How does a small protein hold on to a surface that is part oil and part charge? The target here is a PH domain-containing protein from Micromonosporaceae, and its site sets tryptophans and other aromatic rings beside strand backbone and several arginines. Rings favor burial, while polar groups need partners to replace the water they lose. The structures and binding effects that follow may be plausible, but all are computed and none is measured.

The target sequence: MATVTVTGDLIDIRFSGWERLWTGRERFALPTGAVRHAAGVPDPLRLARGARRGYAVSGFAKIGVWGLFGGPRQLVAARRGEPGLHLVLDRAAAGGEFDEVVLSTPAGPALAEAIGRATAAGA

The starting design, an 83-residue minibinder: SNYRNAVRKQAKKVKKFAKKLGANFSFGISADDDEEGEEFDFPPEAILLPMIESMEMMADYVKDDPELYAEAAEILREMKALQ

This is the structural model for those sequences.
């Protein structure tokens, strides 16, 4: 399960053992200023769309990168039955790889609020 | 190897079981969720561990159907024995 921490102006996303193969990294870190929009979402699985490199069971779990050949490029670690976090990014400011992050995390709504406060305060 | 082949067998069982629920199971590079992707260039544990997790989710989804639940539980037991 991916873990998310927000410390000051830094969002730090870390992936567990087998998730790293599918997401291509142990860590994705970005400044809060790179976030255009952050929202808690009840069903993060629905947000992953398009061609992908990943692991997928439709309706149950999606881990990897979506949007390979068009549309927003999404870093995804989502599962059924959990709320999550959706980030819409300025791709260049977020390191140049992704337009969105889609994660299942129980703290998704609280994280979205914290990120929203951080972007408003330091913007 | 025998471990890689055993994981491959379990992936086929998971795929067949998912289809009974109207779900598509795949891994690798694919044009969409319903298309077969490039498979089996990945380490076996990178496939086995998420299969256990997703199979647990599917078992919970069918928990009120005794026959499907028993089938899911057997696949899970087989996969956990490979850990």
């Amino acid at each position: 399960m991916a873990t998310v921490t927000v410390t000051g102006d830094l969002i730090d996303i870390r992936f567990s053992g087998w998730e790293r193969l599918w997401t291509g990294r142990e860590r994705f870190a970005l400044p809060t200023g790179a976030v255009r929009h952050a929202a808690g979402v009840p069903d993060p699985l629905r947000l992953a769309r398009g061609a992908r490199r990943g692991y997928a069971v439709s309706g149950f779990a999606k881990i990897g990168v979506w949007g390979l050949f068009g549309g927003p490029r999404q870093l995804v670690a989502a599962r059924r039955g959990e709320p999550g976090l959706h980030l819409v990014l300025d791709r260049a400011a977020a390191g140049g790889e992704f337009d969105e992050v889609v994660l299942s995390t129980p703290a998704g709504p609280a994280l979205a609020e914290a990120i929203g406060r951080a972007t408003a305060a330091g913007a | 190897s025998n471990y890689r082949n055993a994981v491959r067998k379990q992936a086929k069982k998971v795929k067949k079981f998912a289809k009974k629920l109207g779900a598509n199971f795949s891994f690798g590079i694919s044009a969409d969720d319903d298309e077969e992707g490039e498979e089996f260039d990945f380490p076996p544990e990178a496939i086995l561990l998420p299969m256990i997790e997703s199979m647990e989710m599917m078992a919970d989804y069918v928990k009120d159907d005794p026959e499907l639940y028993a089938e899911a539980a057997e696949i899970l037991r087989e996969m956990k024995a490979l850990q």

The binder meets the site with a short strand, its neighboring loops and its second helix, with some contact from the first. Each round mutates the baseline, the best design so far, beginning with this one.

## Round 1: Binder positions 21, 26 and 47

What does L21F/S26K/I47F do to the starting design?

Result: It is predicted to bind far more weakly. Binder Phe21 still meets target Phe60, and Phe47 gains contact with target Trp22. Lys26 keeps its backbone bond to target Ala56, but trades serine's hydrogen bond to target Arg52 for mere contact, while binder Ser30 loses its side-chain hold on that arginine. Adjacent positive charges may be costly, though the three mutations cannot be separated.

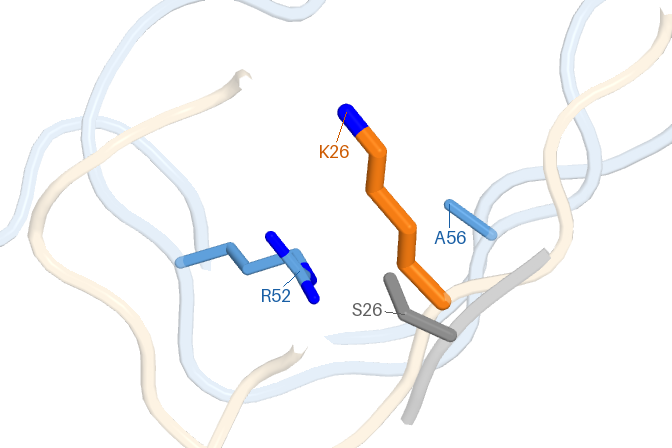
S26K beside target Arg52 and Ala56, with the old side chain gray, the new one orange and target residues blue. The close-ups each come from a single predicted structure, whose polar contacts are dashed; the text follows the consensus of the predictions, so the two can differ.

## Round 2: Binder position 49

How does L49M fare in the second helix?

Result: The mutation is predicted to be harmless, with no gain to carry forward. Methionine lies against target Trp18 as leucine does, suggesting that either nonpolar chain can cover this ring.

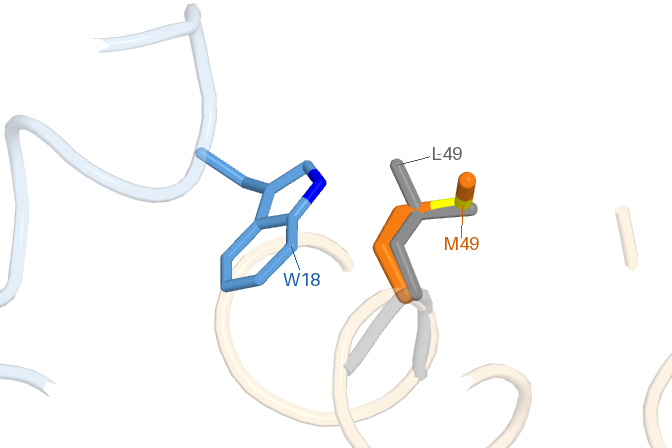
L49M with target Trp18.

## Round 3: Binder positions 23, 46 and 49

What follows from the added bulk of A23V/A46L/L49Y?

Result: This variant comes out far behind in the prediction. In the baseline, binder Ala23 touches target Phe60, Ala46 sits against target Leu21 and bonds through its backbone to target Trp22, and Leu49 covers target Trp18. The variant cannot be placed reliably on the target, so crowding is only a guess.

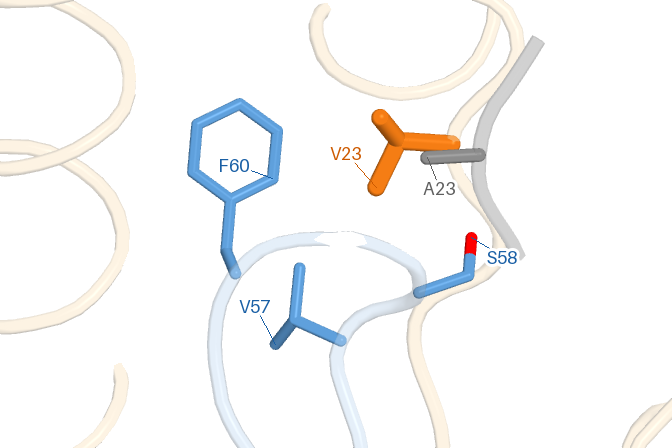
A23V with target Val57, Ser58 and Phe60.

## Round 4: Binder position 25

What does one hydroxyl, added to the strand by F25Y, change?

Result: It is predicted to be very harmful. The ring still contacts target Tyr55 and Val57, but binder Met51 no longer rests against that tyrosine. The hydroxyl may be awkward to bury here, or may displace its neighbors.

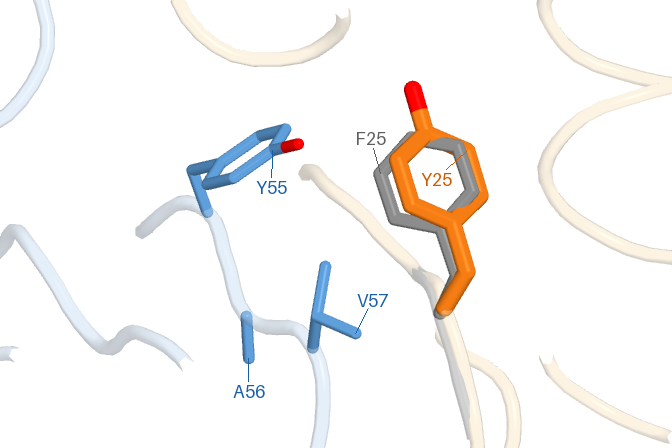
F25Y with target Tyr55, Ala56 and Val57.

## Round 5: Binder positions 27, 33 and 50

Where does F27V/D33Q/P50F leave the design?

Result: Binding is predicted to weaken greatly. Binder Val27 still reaches target Trp22 and Tyr55, and Phe50 extends beyond proline's contacts to target Glu19, Trp22 and Ile63. However, Gln33 gives up aspartate's salt bridge to target Lys62 and hydrogen bond to target Trp66, and binder Ala46 loses its bond to target Trp22. Whichever mutation is responsible, wider contact need not mean a better fit.

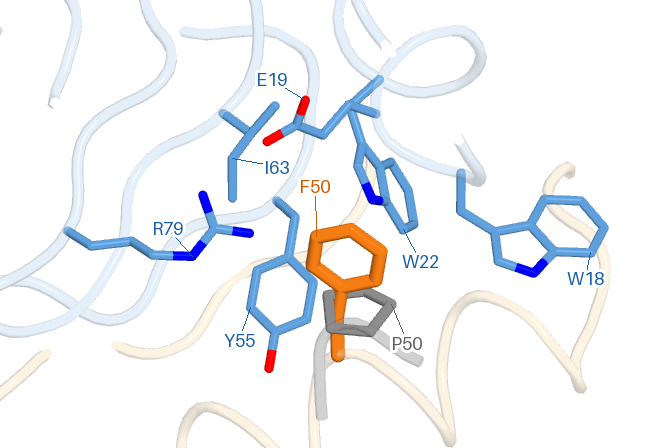
P50F among target Trp18, Glu19, Trp22, Tyr55 and Ile63.

## Round 6: Binder positions 25, 27 and 46

How does F25M/F27Y/A46G compare with the baseline?

Result: It comes out behind in the prediction. Both strand residues keep their partners, but binder Gly46 lacks the methyl that touches target Leu21. The backbone bonds from binder Pro50 and Met51 to target Tyr55 also disappear, hinting that the helix sits differently.

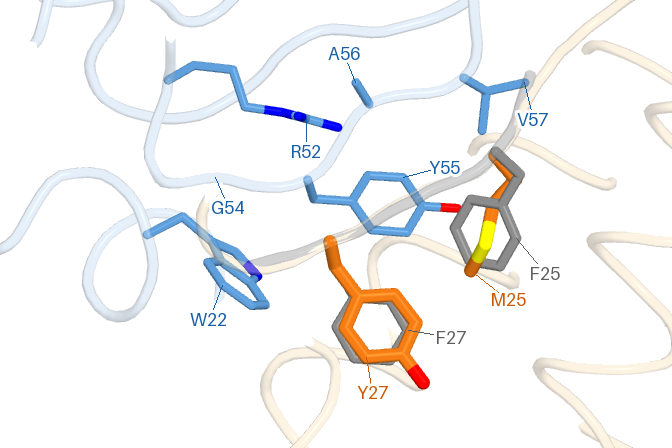
F27Y and F25M with target Trp22, Tyr55 and Val57.

## Round 7: Binder positions 42, 43 and 53

What happens with F42L/P43E/E53A?

Result: The variant is predicted to bind much more weakly. Binder Leu42 retains target Trp22 but loses target Leu21, which Pro43 grazes and Glu43 does not steadily reach. Binder Ala53 loses the salt bridge to target Arg79 and most contact with target Trp18. The missing charge pair is a reasonable suspect, but this round cannot single it out.

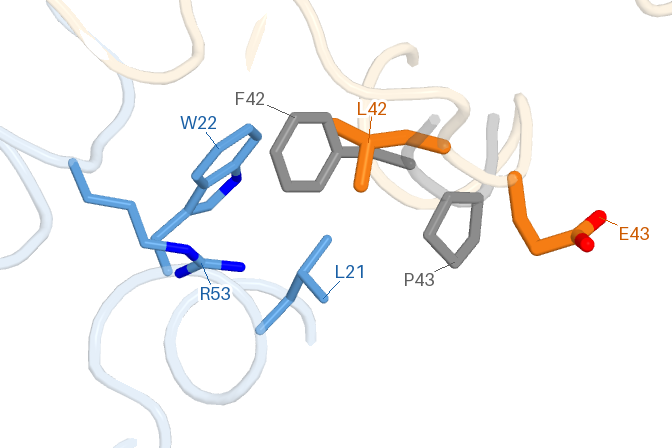
F42L and P43E with target Leu21, Trp22 and Arg53.

## Round 8: Binder position 49

What about a negative charge in the helix, through L49D?

Result: The mutation is predicted to weaken binding. Aspartate still touches target Trp18, and binder Ser30 loses a hydrogen bond to target Arg52. Since methionine is tolerated here, the likely problem is a short, water-loving side chain against a largely nonpolar ring.

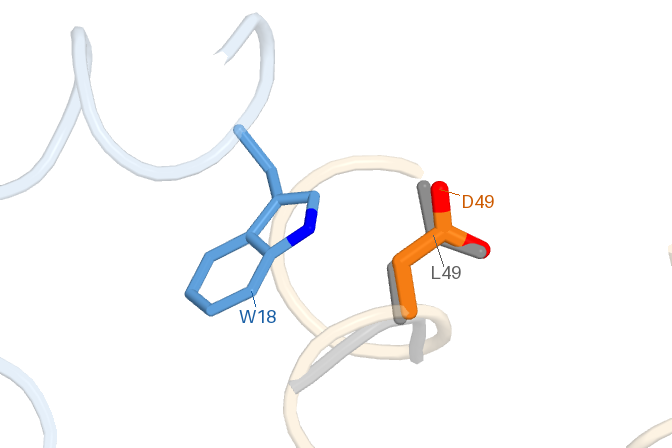
L49D with target Trp18.

## Round 9: Binder positions 21, 29 and 53

Each swap in L21Y/I29L/E53D keeps some of the original chemistry, so what is their joint effect?

Result: Together they are predicted to be very harmful. Binder Tyr21 still meets target Phe60, though binder Ala23 no longer does, and Leu29 stays against target Arg53. The shorter Asp53 preserves the salt bridge to target Arg79 but loses target Trp18. Keeping that charge pair is apparently not enough in this combination.

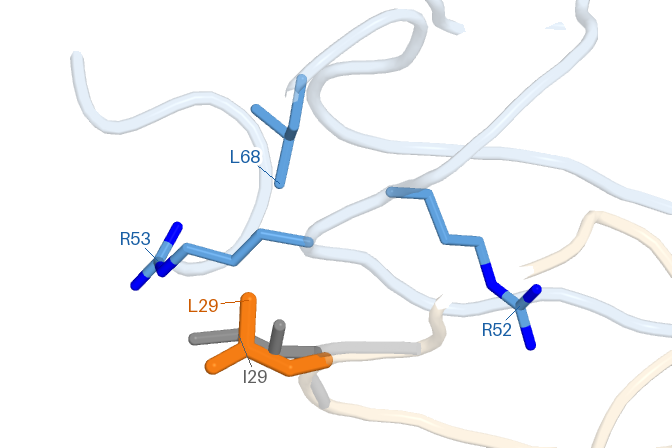
I29L with target Arg52, Arg53 and Leu68.

## Round 10: Binder position 61

What does Y61H do farther along the second helix?

Result: Predicted binding is about the same, and the baseline stays. Histidine keeps tyrosine's contact with target Phe60 but not with target Arg80. A smaller, more polar ring seems sufficient here.

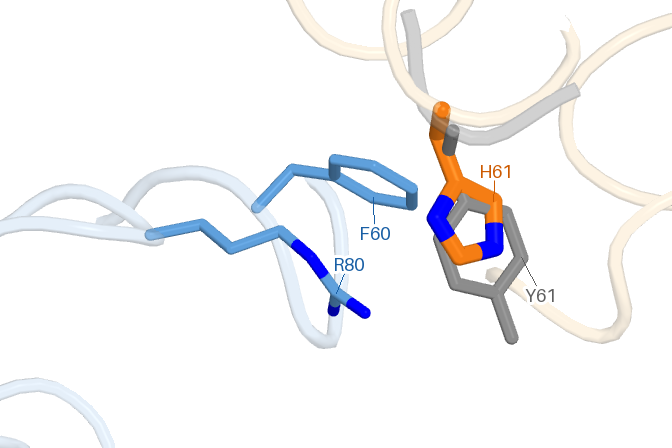
Y61H with target Phe60 and Arg80.

## Round 11: Binder positions 24, 46 and 58

How does the design respond to N24D/A46V/M58Q?

Result: It falls far behind in the prediction. In the baseline, binder Asn24 hydrogen-bonds to target Ser58, Ala46 lies by target Leu21 and Trp22, and Met58 covers target Val57 and Phe60. No trustworthy bound arrangement emerges for the variant, leaving new charge, added bulk and lost nonpolar surface all as possible causes.

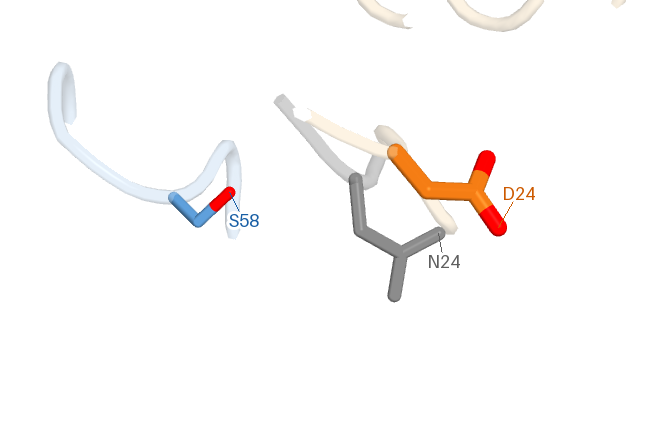
N24D with target Ser58, the variant laid onto the earlier design's pose.

## Round 12: Binder position 42

What does F42L do on its own?

Result: It is predicted to strengthen binding and becomes the baseline. Leucine keeps contact with target Trp22 while giving up target Leu21, and binder Ser54 now lies against target Tyr55. Perhaps the smaller side chain lets the helix settle. The loss in round 7 therefore probably involves P43E, E53A or both.

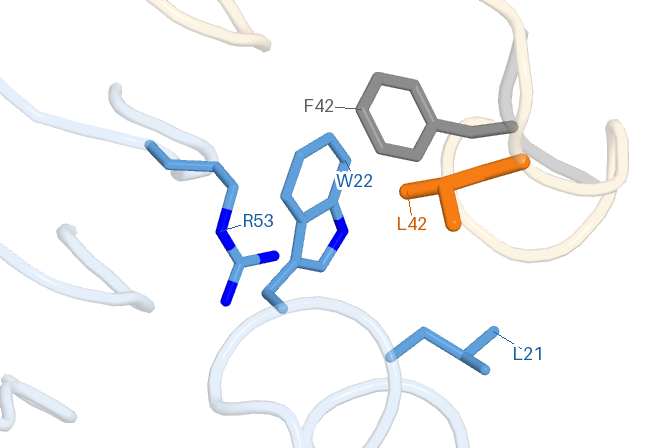
F42L with target Leu21, Trp22 and Arg53.

## Round 13: Binder position 50

With Leu42 in place, what is the effect of P50T?

Result: The mutation is predicted to be severely harmful. Binder Pro50 nestles against target Trp18 and Tyr55 and bonds to the latter through its backbone, whereas the threonine variant has no dependable placement. Proline's compact, rigid ring may both fit these aromatics and shape the helix.

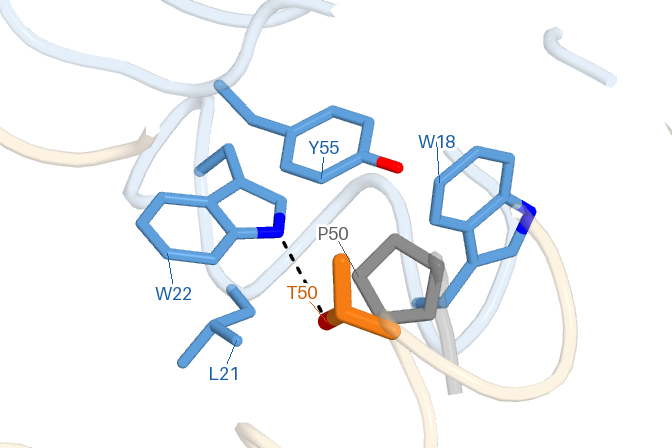
P50T with target Trp18, Leu21, Trp22 and Tyr55.

## Round 14: Binder positions 30, 54 and 56

What comes of S30A/S54T/E56T?

Result: The variant comes out ahead in the prediction, and all three mutations join the baseline. Binder Ala30 keeps only the backbone bond to target Arg52. Thr54 preserves serine's hydrogen bond to target Tyr55 and adds contact with target Val57, which binder Met58 relinquishes. Binder position 56 has no stable contact before or after. Threonine's extra methyl at 54 is an appealing explanation, but is not tested alone.

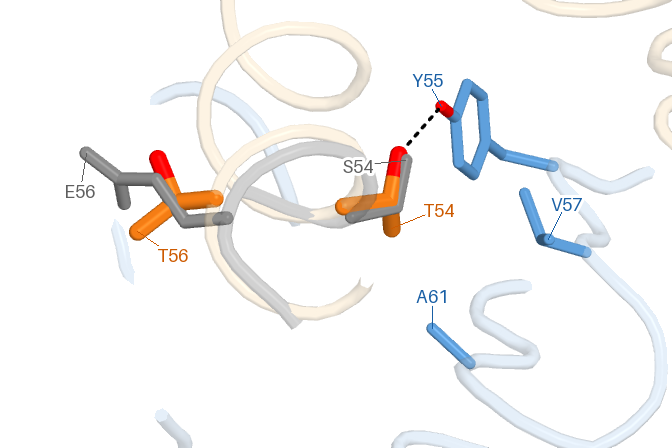
S54T and E56T with target Tyr55, Val57 and Ala61.

## Round 15: Binder positions 40, 44 and 49

How does F40V/P44D/L49F alter the picture?

Result: It is predicted to bind more tightly, and the whole set is carried forward. Binder Val40 keeps target Trp22 but drops target Arg53, and binder Leu42 regains target Leu21. Neither proline nor aspartate at binder position 44 holds the target steadily. Phe49 takes over the contact with target Trp18, where ring against ring may help, though the credit belongs to the set.

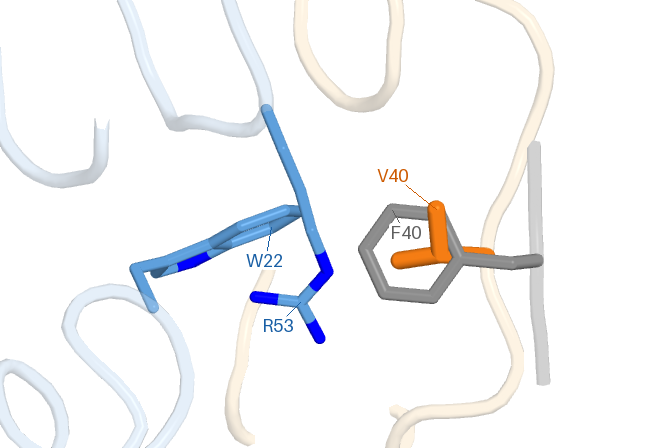
F40V with target Trp22 and Arg53.

## Round 16: Binder positions 25, 51 and 53

What does F25I/M51Y/E53I do to this baseline?

Result: Binding is predicted to weaken sharply. Binder Ile25 still contacts target Tyr55 and Val57, but Tyr51 only brushes target Tyr55, losing the backbone bond made by Met51. Ile53 touches target Trp18 yet cannot supply glutamate's hydrogen bond to it or the salt bridge to target Arg79. These polar losses plausibly contribute.

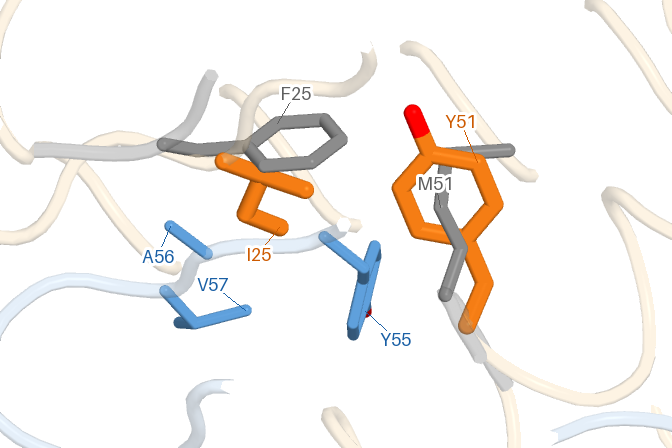
F25I and M51Y with target Tyr55, Ala56 and Val57.

## Round 17: Binder position 27

What follows from enlarging a strand ring with F27W?

Result: The prediction is essentially unchanged, so phenylalanine stays. Tryptophan meets the same target residues, Trp22 and Tyr55. There seems to be room for a larger ring, but no reward.

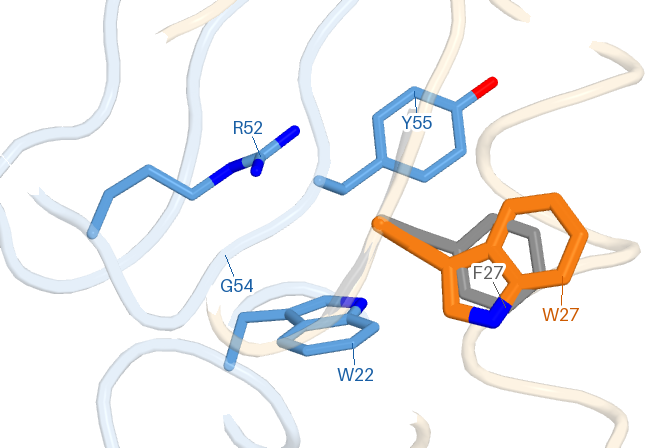
F27W with target Trp22, Arg52, Gly54 and Tyr55.

## Round 18: Binder position 46

What does A46L do by itself?

Result: This variant is predicted to bind far more weakly. Leucine still touches target Leu21 but loses both the contact and the backbone bond with target Trp22. Binder Val40 also leaves that tryptophan, and binder Met51 loses its bond to target Tyr55. The larger side chain probably props the helix away, which would also fit rounds 3 and 11.

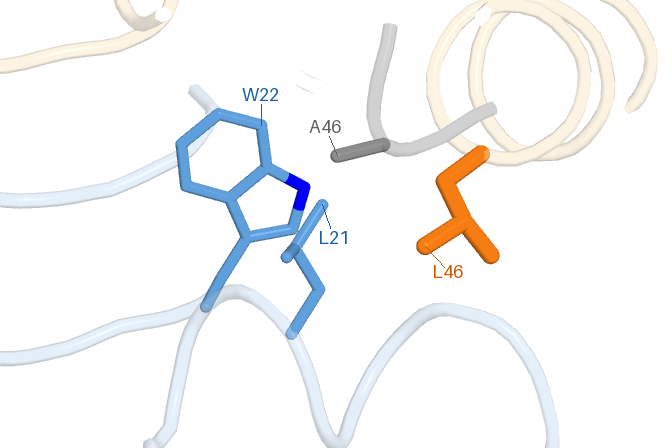
A46L with target Leu21 and Trp22.

## Round 19: Binder position 26

What happens when S26V removes a hydroxyl from the strand?

Result: It is predicted to be harmless but brings no advantage, and is not kept. Valine retains the backbone bond to target Ala56 and leans on target Arg52 instead of hydrogen-bonding to it. The backbone of binder Asp32, Asp33 and Glu35 picks up that arginine, perhaps compensating.

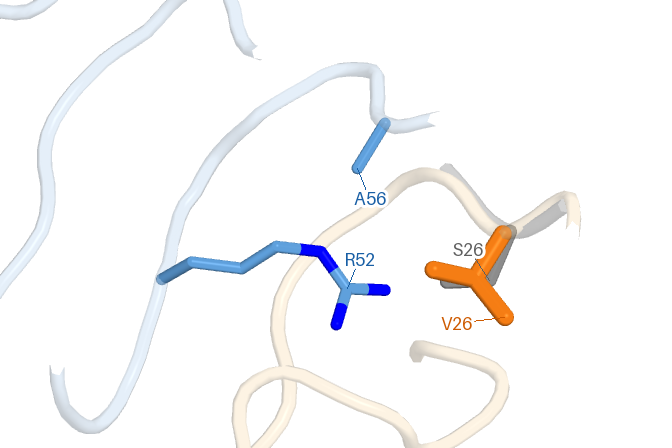
S26V with target Arg52 and Ala56.

## What this target wants

The best design is the baseline from round 15, carrying S30A/F40V/F42L/P44D/L49F/S54T/E56T. It comes out far ahead of the start in the prediction, with a confidently modelled interface.

Its sequence: SNYRNAVRKQAKKVKKFAKKLGANFSFGIAADDDEEGEEVDLPDEAILFPMIETMTMMADYVKDDPELYAEAAEILREMKALQ

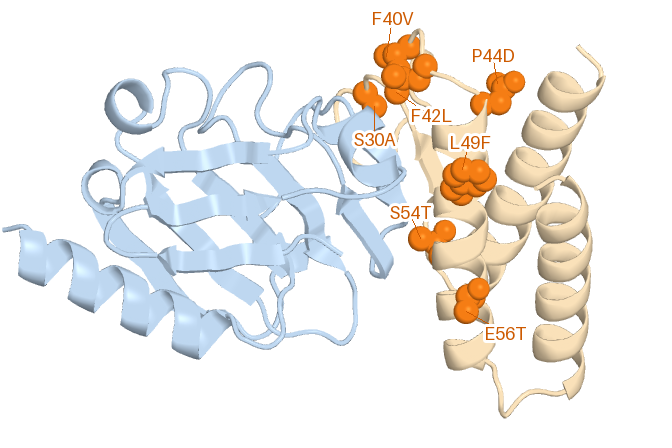
The final complex, with the target pale blue, the binder pale orange and side chains that differ from the start as orange spheres.

The predictions favor a binder whose backbone, from position 24 to 31, pairs with the target stretch from Ala51 to Ser58. On that strand they favor binder Phe25 against target Tyr55 and Val57, and phenylalanine or tryptophan at 27 against target Trp22 and Tyr55. Binder position 26 accepts serine or valine.

Near target Leu21 and Trp22, the predictions prefer modest side chains: binder Ala46, Leu42 and, as part of a set, Val40. Binder Pro50 belongs against target Trp18 and Tyr55, with a sizeable nonpolar residue at 49. Binder Thr54, also adopted in a set, offers a hydroxyl to target Tyr55 and a methyl to the nonpolar surface nearby. Binder Met57, Met58 and a ring at 61 cover target Phe60.

The favored designs all keep binder Asp33 paired with target Lys62 and binder Glu53 with target Arg79, although neither is tested alone. The clearest things to avoid, according to the predictions, are tyrosine at binder position 25, bulk at 46, aspartate at 49 and threonine in place of proline at 50.